User: The target is a Mut7-C RNAse domain-containing protein from Gammaproteobacteria.

Target sequence: MIRPAFLADAMLGRLCRWLRVLNLDTAYYPHLPDPQLVHLADREQRCLLTRDKALITGLQPDCSLLVLHDKPLDQLSQVVDHWSLSLPGQLFRRCLLCNHPLEPATPAQITNLAPSDSRNMIQDCWYCACCSRLYWPGSHTRRMTRQLSQVFPSLCNES

Starting binder sequence: GKRERFIKAAEELLKILEEFPKVDKKKVKEGKKEVKELAKGPDDDYNKMEQILSTLNHILVEAIKLNPKTEKTLEIIRKAKKKIDIMLDTIFE

The predicted pose of the binder on its target:
Amino acid sequence: MIRPAFLADAMLGRLCRWLRVLNLDTAYYPHLPDPQLVHLADREQRCLLTRDKALITGLQPDCSLLVLHDKPLDQLSQVVDHWSLSLPGQLFRRCLLCNHPLEPATPAQITNLAPSDSRNMIQDCWYCACCSRLYWPGSHTRRMTRQLSQVFPSLCNES
Amino acid sequence: GKRERFIKAAEELLKILEEFPKVDKKKVKEGKKEVKELAKGPDDDYNKMEQILSTLNHILVEAIKLNPKTEKTLEIIRKAKKKIDIMLDTIFE
Repeated sequence: MIRPAFLADAMLGRLCRWLRVLNLDTAYYPHLPDPQLVHLADREQRCLLTRDKALITGLQPDCSLLVLHDKPLDQLSQVVDHWSLSLPGQLFRRCLLCNHPLEPATPAQITNLAPSDSRNMIQDCWYCACCSRLYWPGSHTRRMTRQLSQVFPSLCNES
Repeated sequence: GKRERFIKAAEELLKILEEFPKVDKKKVKEGKKEVKELAKGPDDDYNKMEQILSTLNHILVEAIKLNPKTEKTLEIIRKAKKKIDIMLDTIFE
């Protein structure tokens, strides 16, 4: 298995967001009933992430993981360890809201969409074509990167 | 606090979504119910906040596809994205 894609159960929304920070393809449909959720995961070849053991035993998804921890970063560590995932060289390349891969933002997109007090200083800006939304480094990405480095010390290996 | 800011932004977003000529009104109504339930629930219901954010962003994305890009609909989209930003920022806090 080269790189798994995931489907996160409704109660794993915070884990889903962290997986997307690591650029992992992670779908989230919090209102889909369990049988339809399992069907979708199998059809799209996604590994279902859930805390519900009865779902796994009763509906038997083709690929799944029973998530054992309460804290989102411990859950993330479990997923990374289970599939021996390589951490990406660059974080924040997938939309946190809709899972769509990001693309480099154009100067026009920055001019039209960025806050007026920030637009002249923004570097390394990315765009979600699905949400029409900009992403760029700031205090929140630095805080999330620091949180990740506590769980994955190799992310401290910088320049 | 932050929970109250999330709820306020979500309530305002739901009103903004109804301004679209074409929007999934059933999902908007269900979203209003979810925000009401969050307001009555425990202060630390982060799973419900994540579910609401995901749902309301999805309603917005679909509404963007369904509506022509007139001056009026572009303003609705701009206002809606501002509320999404507030909701997302409060979750990452």

Advisor: All structures and binding outcomes here are computed predictions, and none comes from an assay.

User: I'm worried N57Q in the binder might wreck binding. Should I be?

Advisor: Yes, binding is predicted to worsen sharply. N57, in the binder's third helix, rests against the target's L97, and glutamine keeps that contact. The binder's R78 even gains contacts with the target's N112 and L113, so the contacts don't explain the drop. Glutamine is the same amide on a longer stem, which may fit this spot less well. The starting design remains the parent sequence.

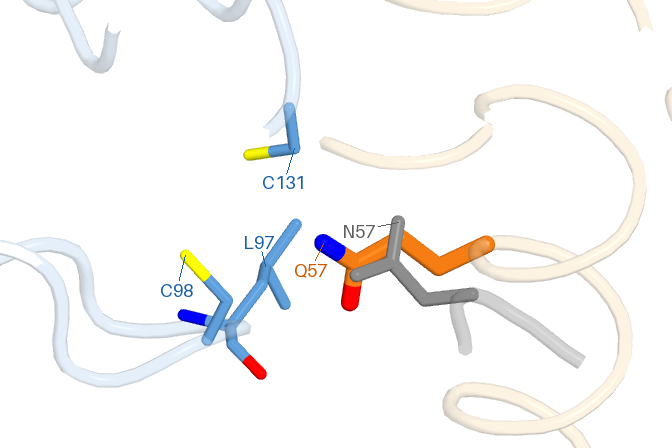
N57Q beside the target's L97, C98 and C131, with the old side chain gray, the new one orange and target residues blue. Throughout, dashed lines are the polar contacts of just the one model drawn; the text follows the consensus of the predictions, so the two can differ.

User: Does D85E weaken the interaction between the binder and the target?

Advisor: Yes, the predicted interaction is weaker. D85, in the binder's fourth helix, forms a salt bridge with the target's R133. Glutamate has the same charge, but it hydrogen-bonds to the target's W136 instead and lies against W136 and H140. The binder also docks differently, so the loss can't be pinned on the salt bridge alone. The mutation is dropped.

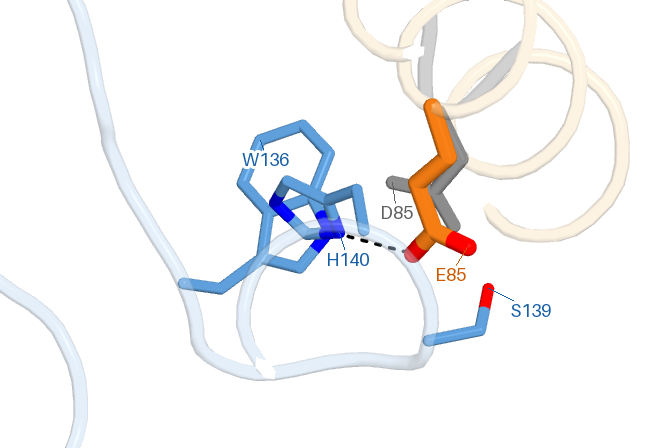
D85E near the target's W136, S139 and H140, with the old binder laid onto the new pose.

User: State whether D85H is favourable or unfavourable for binding.

Advisor: Neither; it looks neutral in the predictions. Histidine gives up the salt bridge to the target's R133 and leans on the target's H140. Meanwhile the backbone of the binder's K81 gains a hydrogen bond to R133, and the binder's F92 leaves the target's L96. These changes may roughly cancel, and the salt bridge appears replaceable. With no clear gain, the parent sequence keeps D85.

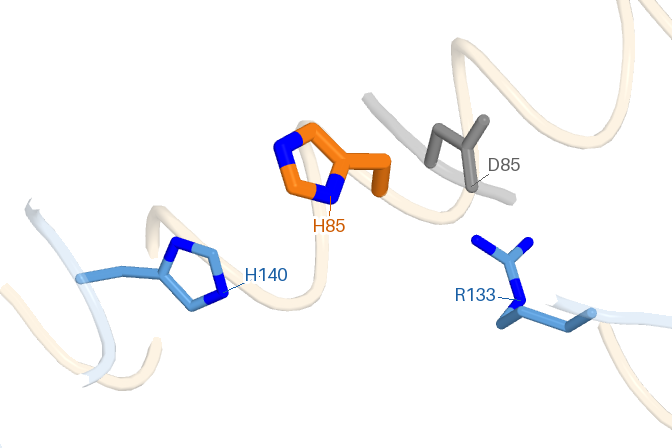
D85H with the target's R133 and H140.

User: Is binding lost with N57E?

Advisor: Yes, predicted binding declines. Glutamate still touches the target's L97 and adds a salt bridge to the target's R17. However, the binder's L53 and L88 lose their hold on L97, and its F92 loses the target's L96. The new charge pair may not repay that loss of hydrophobic packing. As with glutamine, a longer side chain fares worse here, so N57 stays.

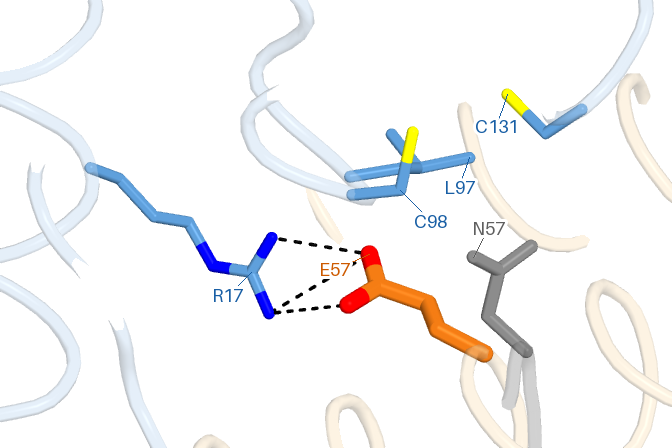
N57E among the target's R17, L97, C98 and C131.

User: Is complex formation with the target favoured or disfavoured by Q51I?

Advisor: Favoured, according to the predictions. Q51, in the binder's third helix, hydrogen-bonds to the backbone of the target's A10 and sits against the target's P30. Isoleucine gives up the hydrogen bond but keeps the proline contact. Nearby, the binder's E50 gains a hydrogen bond to the backbone of the target's R14 and fits closer to R17, while the binder's I64 reaches the target's S132. A nonpolar side chain plausibly suits the proline ring better and lets the helix settle. Q51I joins the parent sequence.

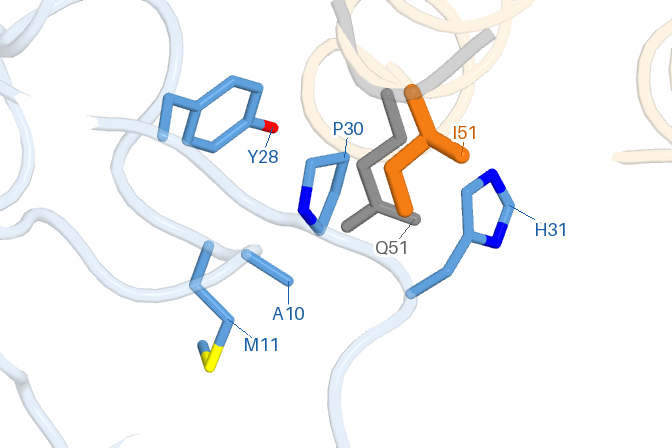
Q51I with the target's A10, M11, Y28, P30 and H31.

User: Could K22I wreck binding? Should I worry?

Advisor: No, it seems to leave predicted binding alone. Position 22 lies in a binder loop, where neither lysine nor isoleucine makes lasting contact with the target. That probably explains why trading a charge for a hydrophobic group matters so little. The mutation is not kept.

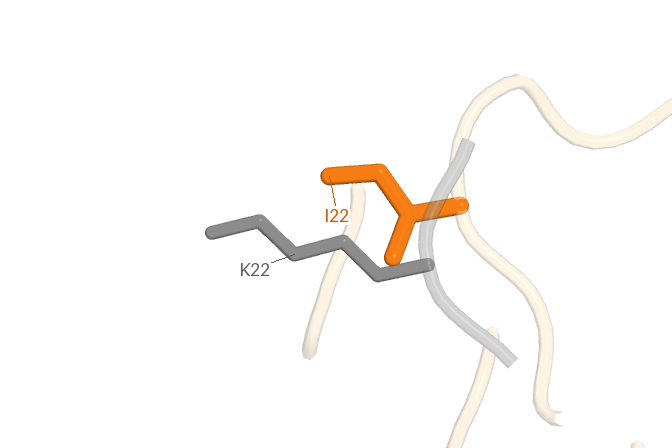
K22I, with no target residue close enough to be drawn.

User: Does N57F weaken the interaction?

Advisor: Yes, it is expected to weaken it. Where asparagine touches the target's L97, the ring also reaches C98 and C131. But the binder's V61 loses C131, its I64 loses the target's S132, and its L74 loses the target's N112. The ring may be propping its neighbours away from the surface. Amide, acid and aromatic replacements are all larger than asparagine and all do worse, which suggests limited room. The parent sequence keeps N57.

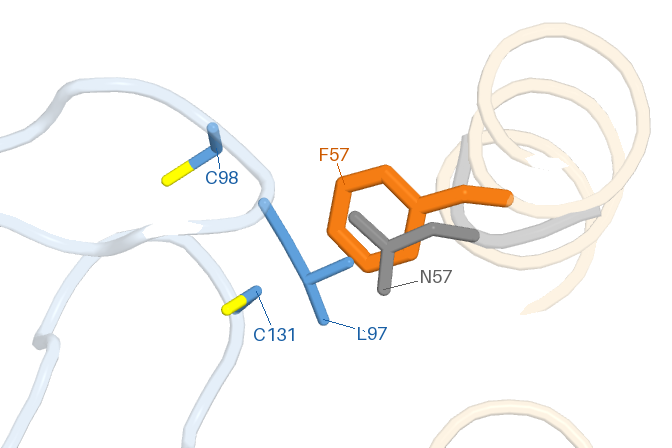
N57F against the target's L97, C98 and C131.

User: Is E50Y favourable or unfavourable for binding?

Advisor: Strongly unfavourable, as modelled. E50, in the binder's third helix, nestles against the target's G13, R14 and R17, with a hydrogen bond to the R14 backbone and a salt bridge to R17. Tyrosine abandons all of this, touching the target's Y28 and hydrogen-bonding to the backbone of the target's L96. A bulky, uncharged ring is probably a poor substitute for a carboxylate beside these arginines. E50 is retained.

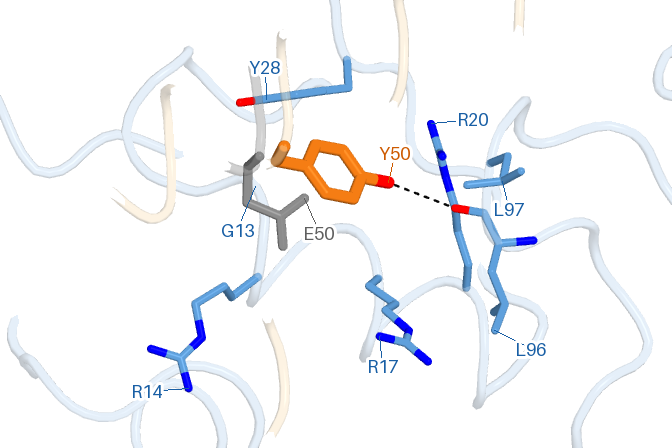
E50Y among the target's G13, R14, R17, Y28 and L96.

User: Is binding lost with E34M?

Advisor: No, it's predicted to be preserved. E34, in the binder's second helix, hydrogen-bonds to the target's H31 in the starting design, but has no persistent target contact in the current parent sequence. Methionine finds none either, so there seems little to lose or gain. The parent sequence is unchanged.

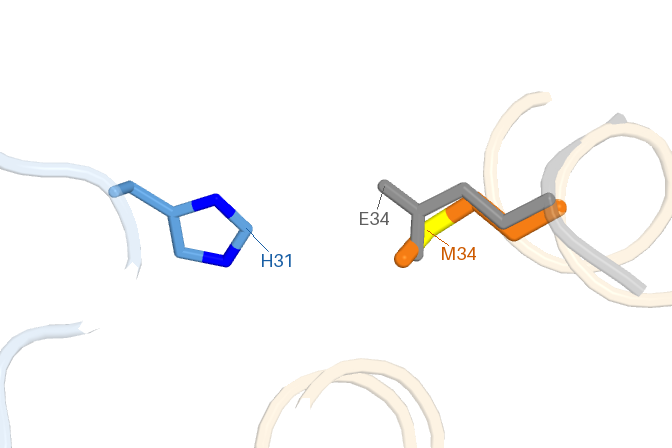
E34M near the target's H31.

User: Is complex formation favoured or disfavoured by D89E?

Advisor: Neither; computed complex formation is essentially unaffected. D89, in the binder's fourth helix, forms a salt bridge with the target's R143 and both touches and hydrogen-bonds to the target's H140. Glutamate loses the hydrogen bond but keeps the rest. This site seems to accept either length of acid, and the hydrogen bond looks dispensable. D89 stays.

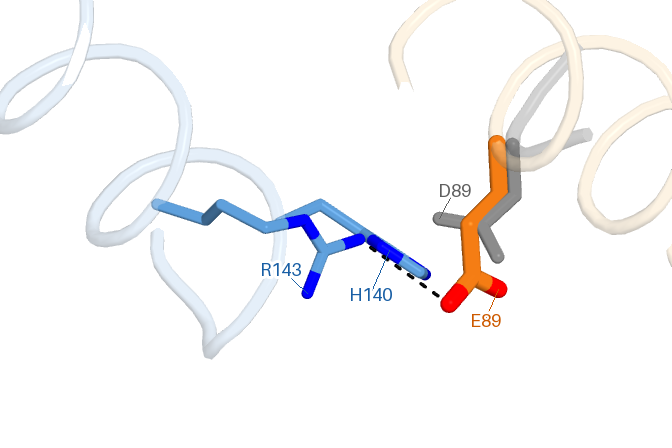
D89E with the target's H140 and R143.

User: I'm worried about what L53G might do to binding. Should I be?

Advisor: Yes, binding is predicted to worsen. L53, in the binder's third helix, makes a hydrophobic contact with the target's L97, and glycine has no side chain to replace it. Glycine also tends to destabilise helices, so both lost packing and a looser helix could contribute. The mutation is rejected.

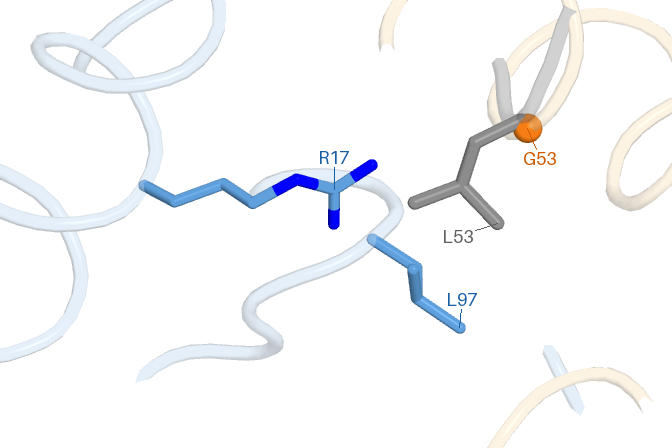
L53G beside the target's R17 and L97.

User: Does E34N weaken the interaction between the binder and the target?

Advisor: No, the modelled interaction is essentially unaffected. Like glutamate, asparagine doesn't reliably reach the target. Elsewhere the binder's I51 loses the target's P30 and its D89 loses the target's H140, with no clear cost. This suggests that the benefit of Q51I doesn't rest on the proline contact alone. The parent sequence keeps E34.

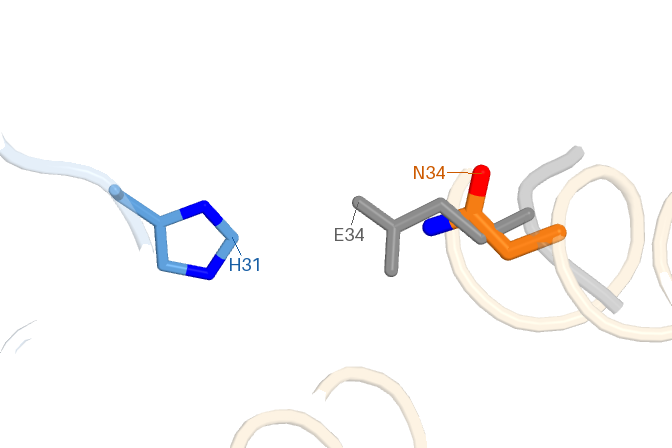
E34N near the target's H31.

User: State whether E34L is favourable or unfavourable for binding.

Advisor: Neither; the prediction is neutral. Leucine also stays clear of the target, and the binder's D89 again parts from the target's H140 without evident harm. Acidic, amide and hydrophobic side chains all perform alike at position 34, as one would expect of a residue that does little at the interface. E34L is set aside.

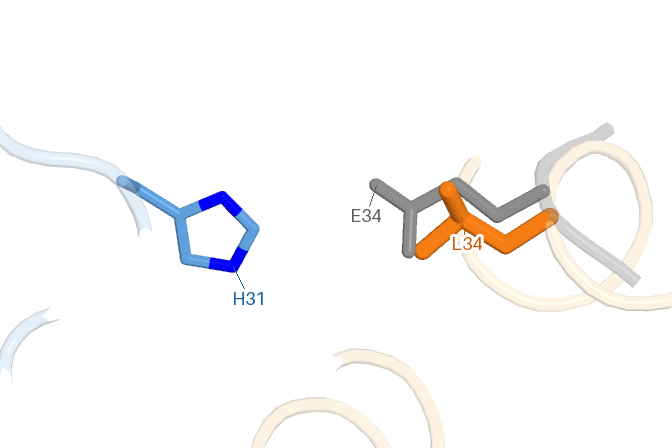
E34L near the target's H31.

User: Is binding lost with L74F?

Advisor: No, predicted binding improves. L74, in the binder's fourth helix, touches the target's N112, and phenylalanine covers both N112 and L113. The binder's I77 now meets L113 too, and its K81 lies against the target's L134, though this comes with a potentially repulsive approach to the target's R133. The larger ring probably helps bury the hydrophobic L113, outweighing that cost. L74F joins Q51I in the parent sequence.

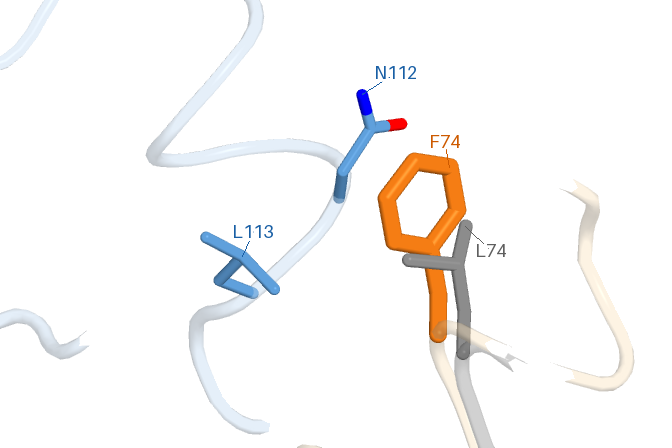
L74F against the target's N112 and L113.

User: Is complex formation favoured or disfavoured by F74N?

Advisor: Disfavoured, in the predictions. Small, polar asparagine holds neither N112 nor L113 on the target, and the binder's I77 loses L113 as well. Farther off, the binder's I64 leaves the target's S132, and its E50 loses the hydrogen bond to the target's R14 backbone. A new hydrogen bond from the binder's K81 to the S132 backbone apparently doesn't compensate. This supports the idea that position 74 benefits from hydrophobic bulk, and F74 stays.

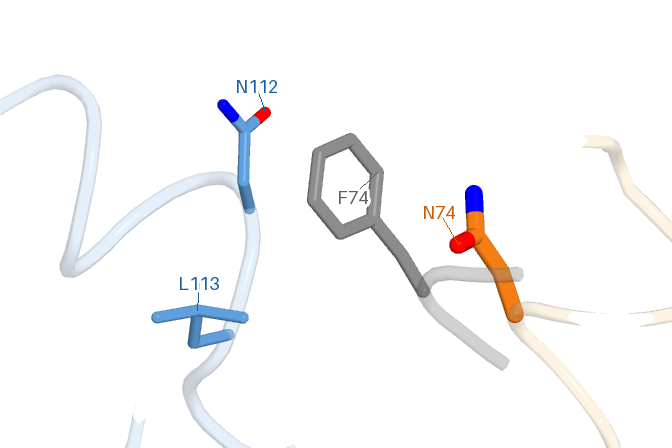
F74N beside the target's N112 and L113.

User: Which design comes out best overall?

Advisor: The one carrying Q51I and L74F. It is predicted to bind far better than the starting design, and its interface is modelled with confidence.

Final binder sequence: GKRERFIKAAEELLKILEEFPKVDKKKVKEGKKEVKELAKGPDDDYNKMEIILSTLNHILVEAIKLNPKTEKTFEIIRKAKKKIDIMLDTIFE

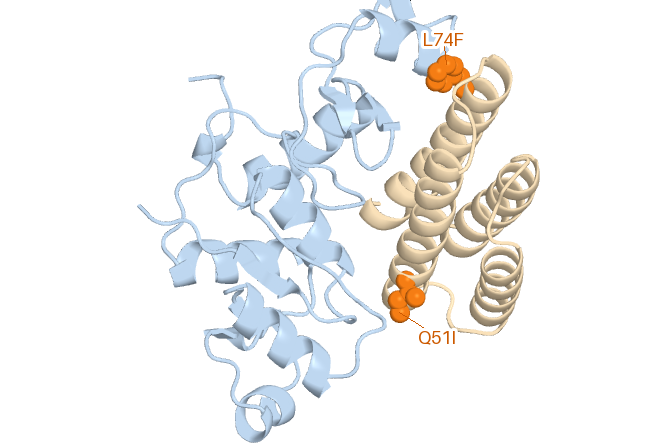
The whole final complex, with the target pale blue, the binder pale orange and the side chains that differ from the start as orange spheres.

User: What does this target want from a binder?

Advisor: The predictions favour an interface carried by the binder's third and fourth helices. On the third, they favour glutamate at 50 to meet the target's R14 and R17, and nonpolar isoleucine at 51 beside the target's P30. The target's L97 is best served by leucine at 53 and compact asparagine at 57.

On the fourth helix, they favour a large hydrophobic ring at 74 over the target's N112 and L113. Aspartate or histidine serves at 85, near the target's R133 and H140, and either acid serves at 89, opposite the target's R143. The binder's I84, L88 and F92 add hydrophobic contacts with the target's L97, L96, W18 and M144 in the model, though no variant tests them. Binder positions 22 and 34 tolerate the substitutions tried.

The predictions argue against tyrosine at 50, glycine at 53, larger side chains at 57, glutamate at 85 and a small polar residue at 74. A new salt bridge or a broader contact is no sure gain, especially when neighbouring residues lose their packing in return.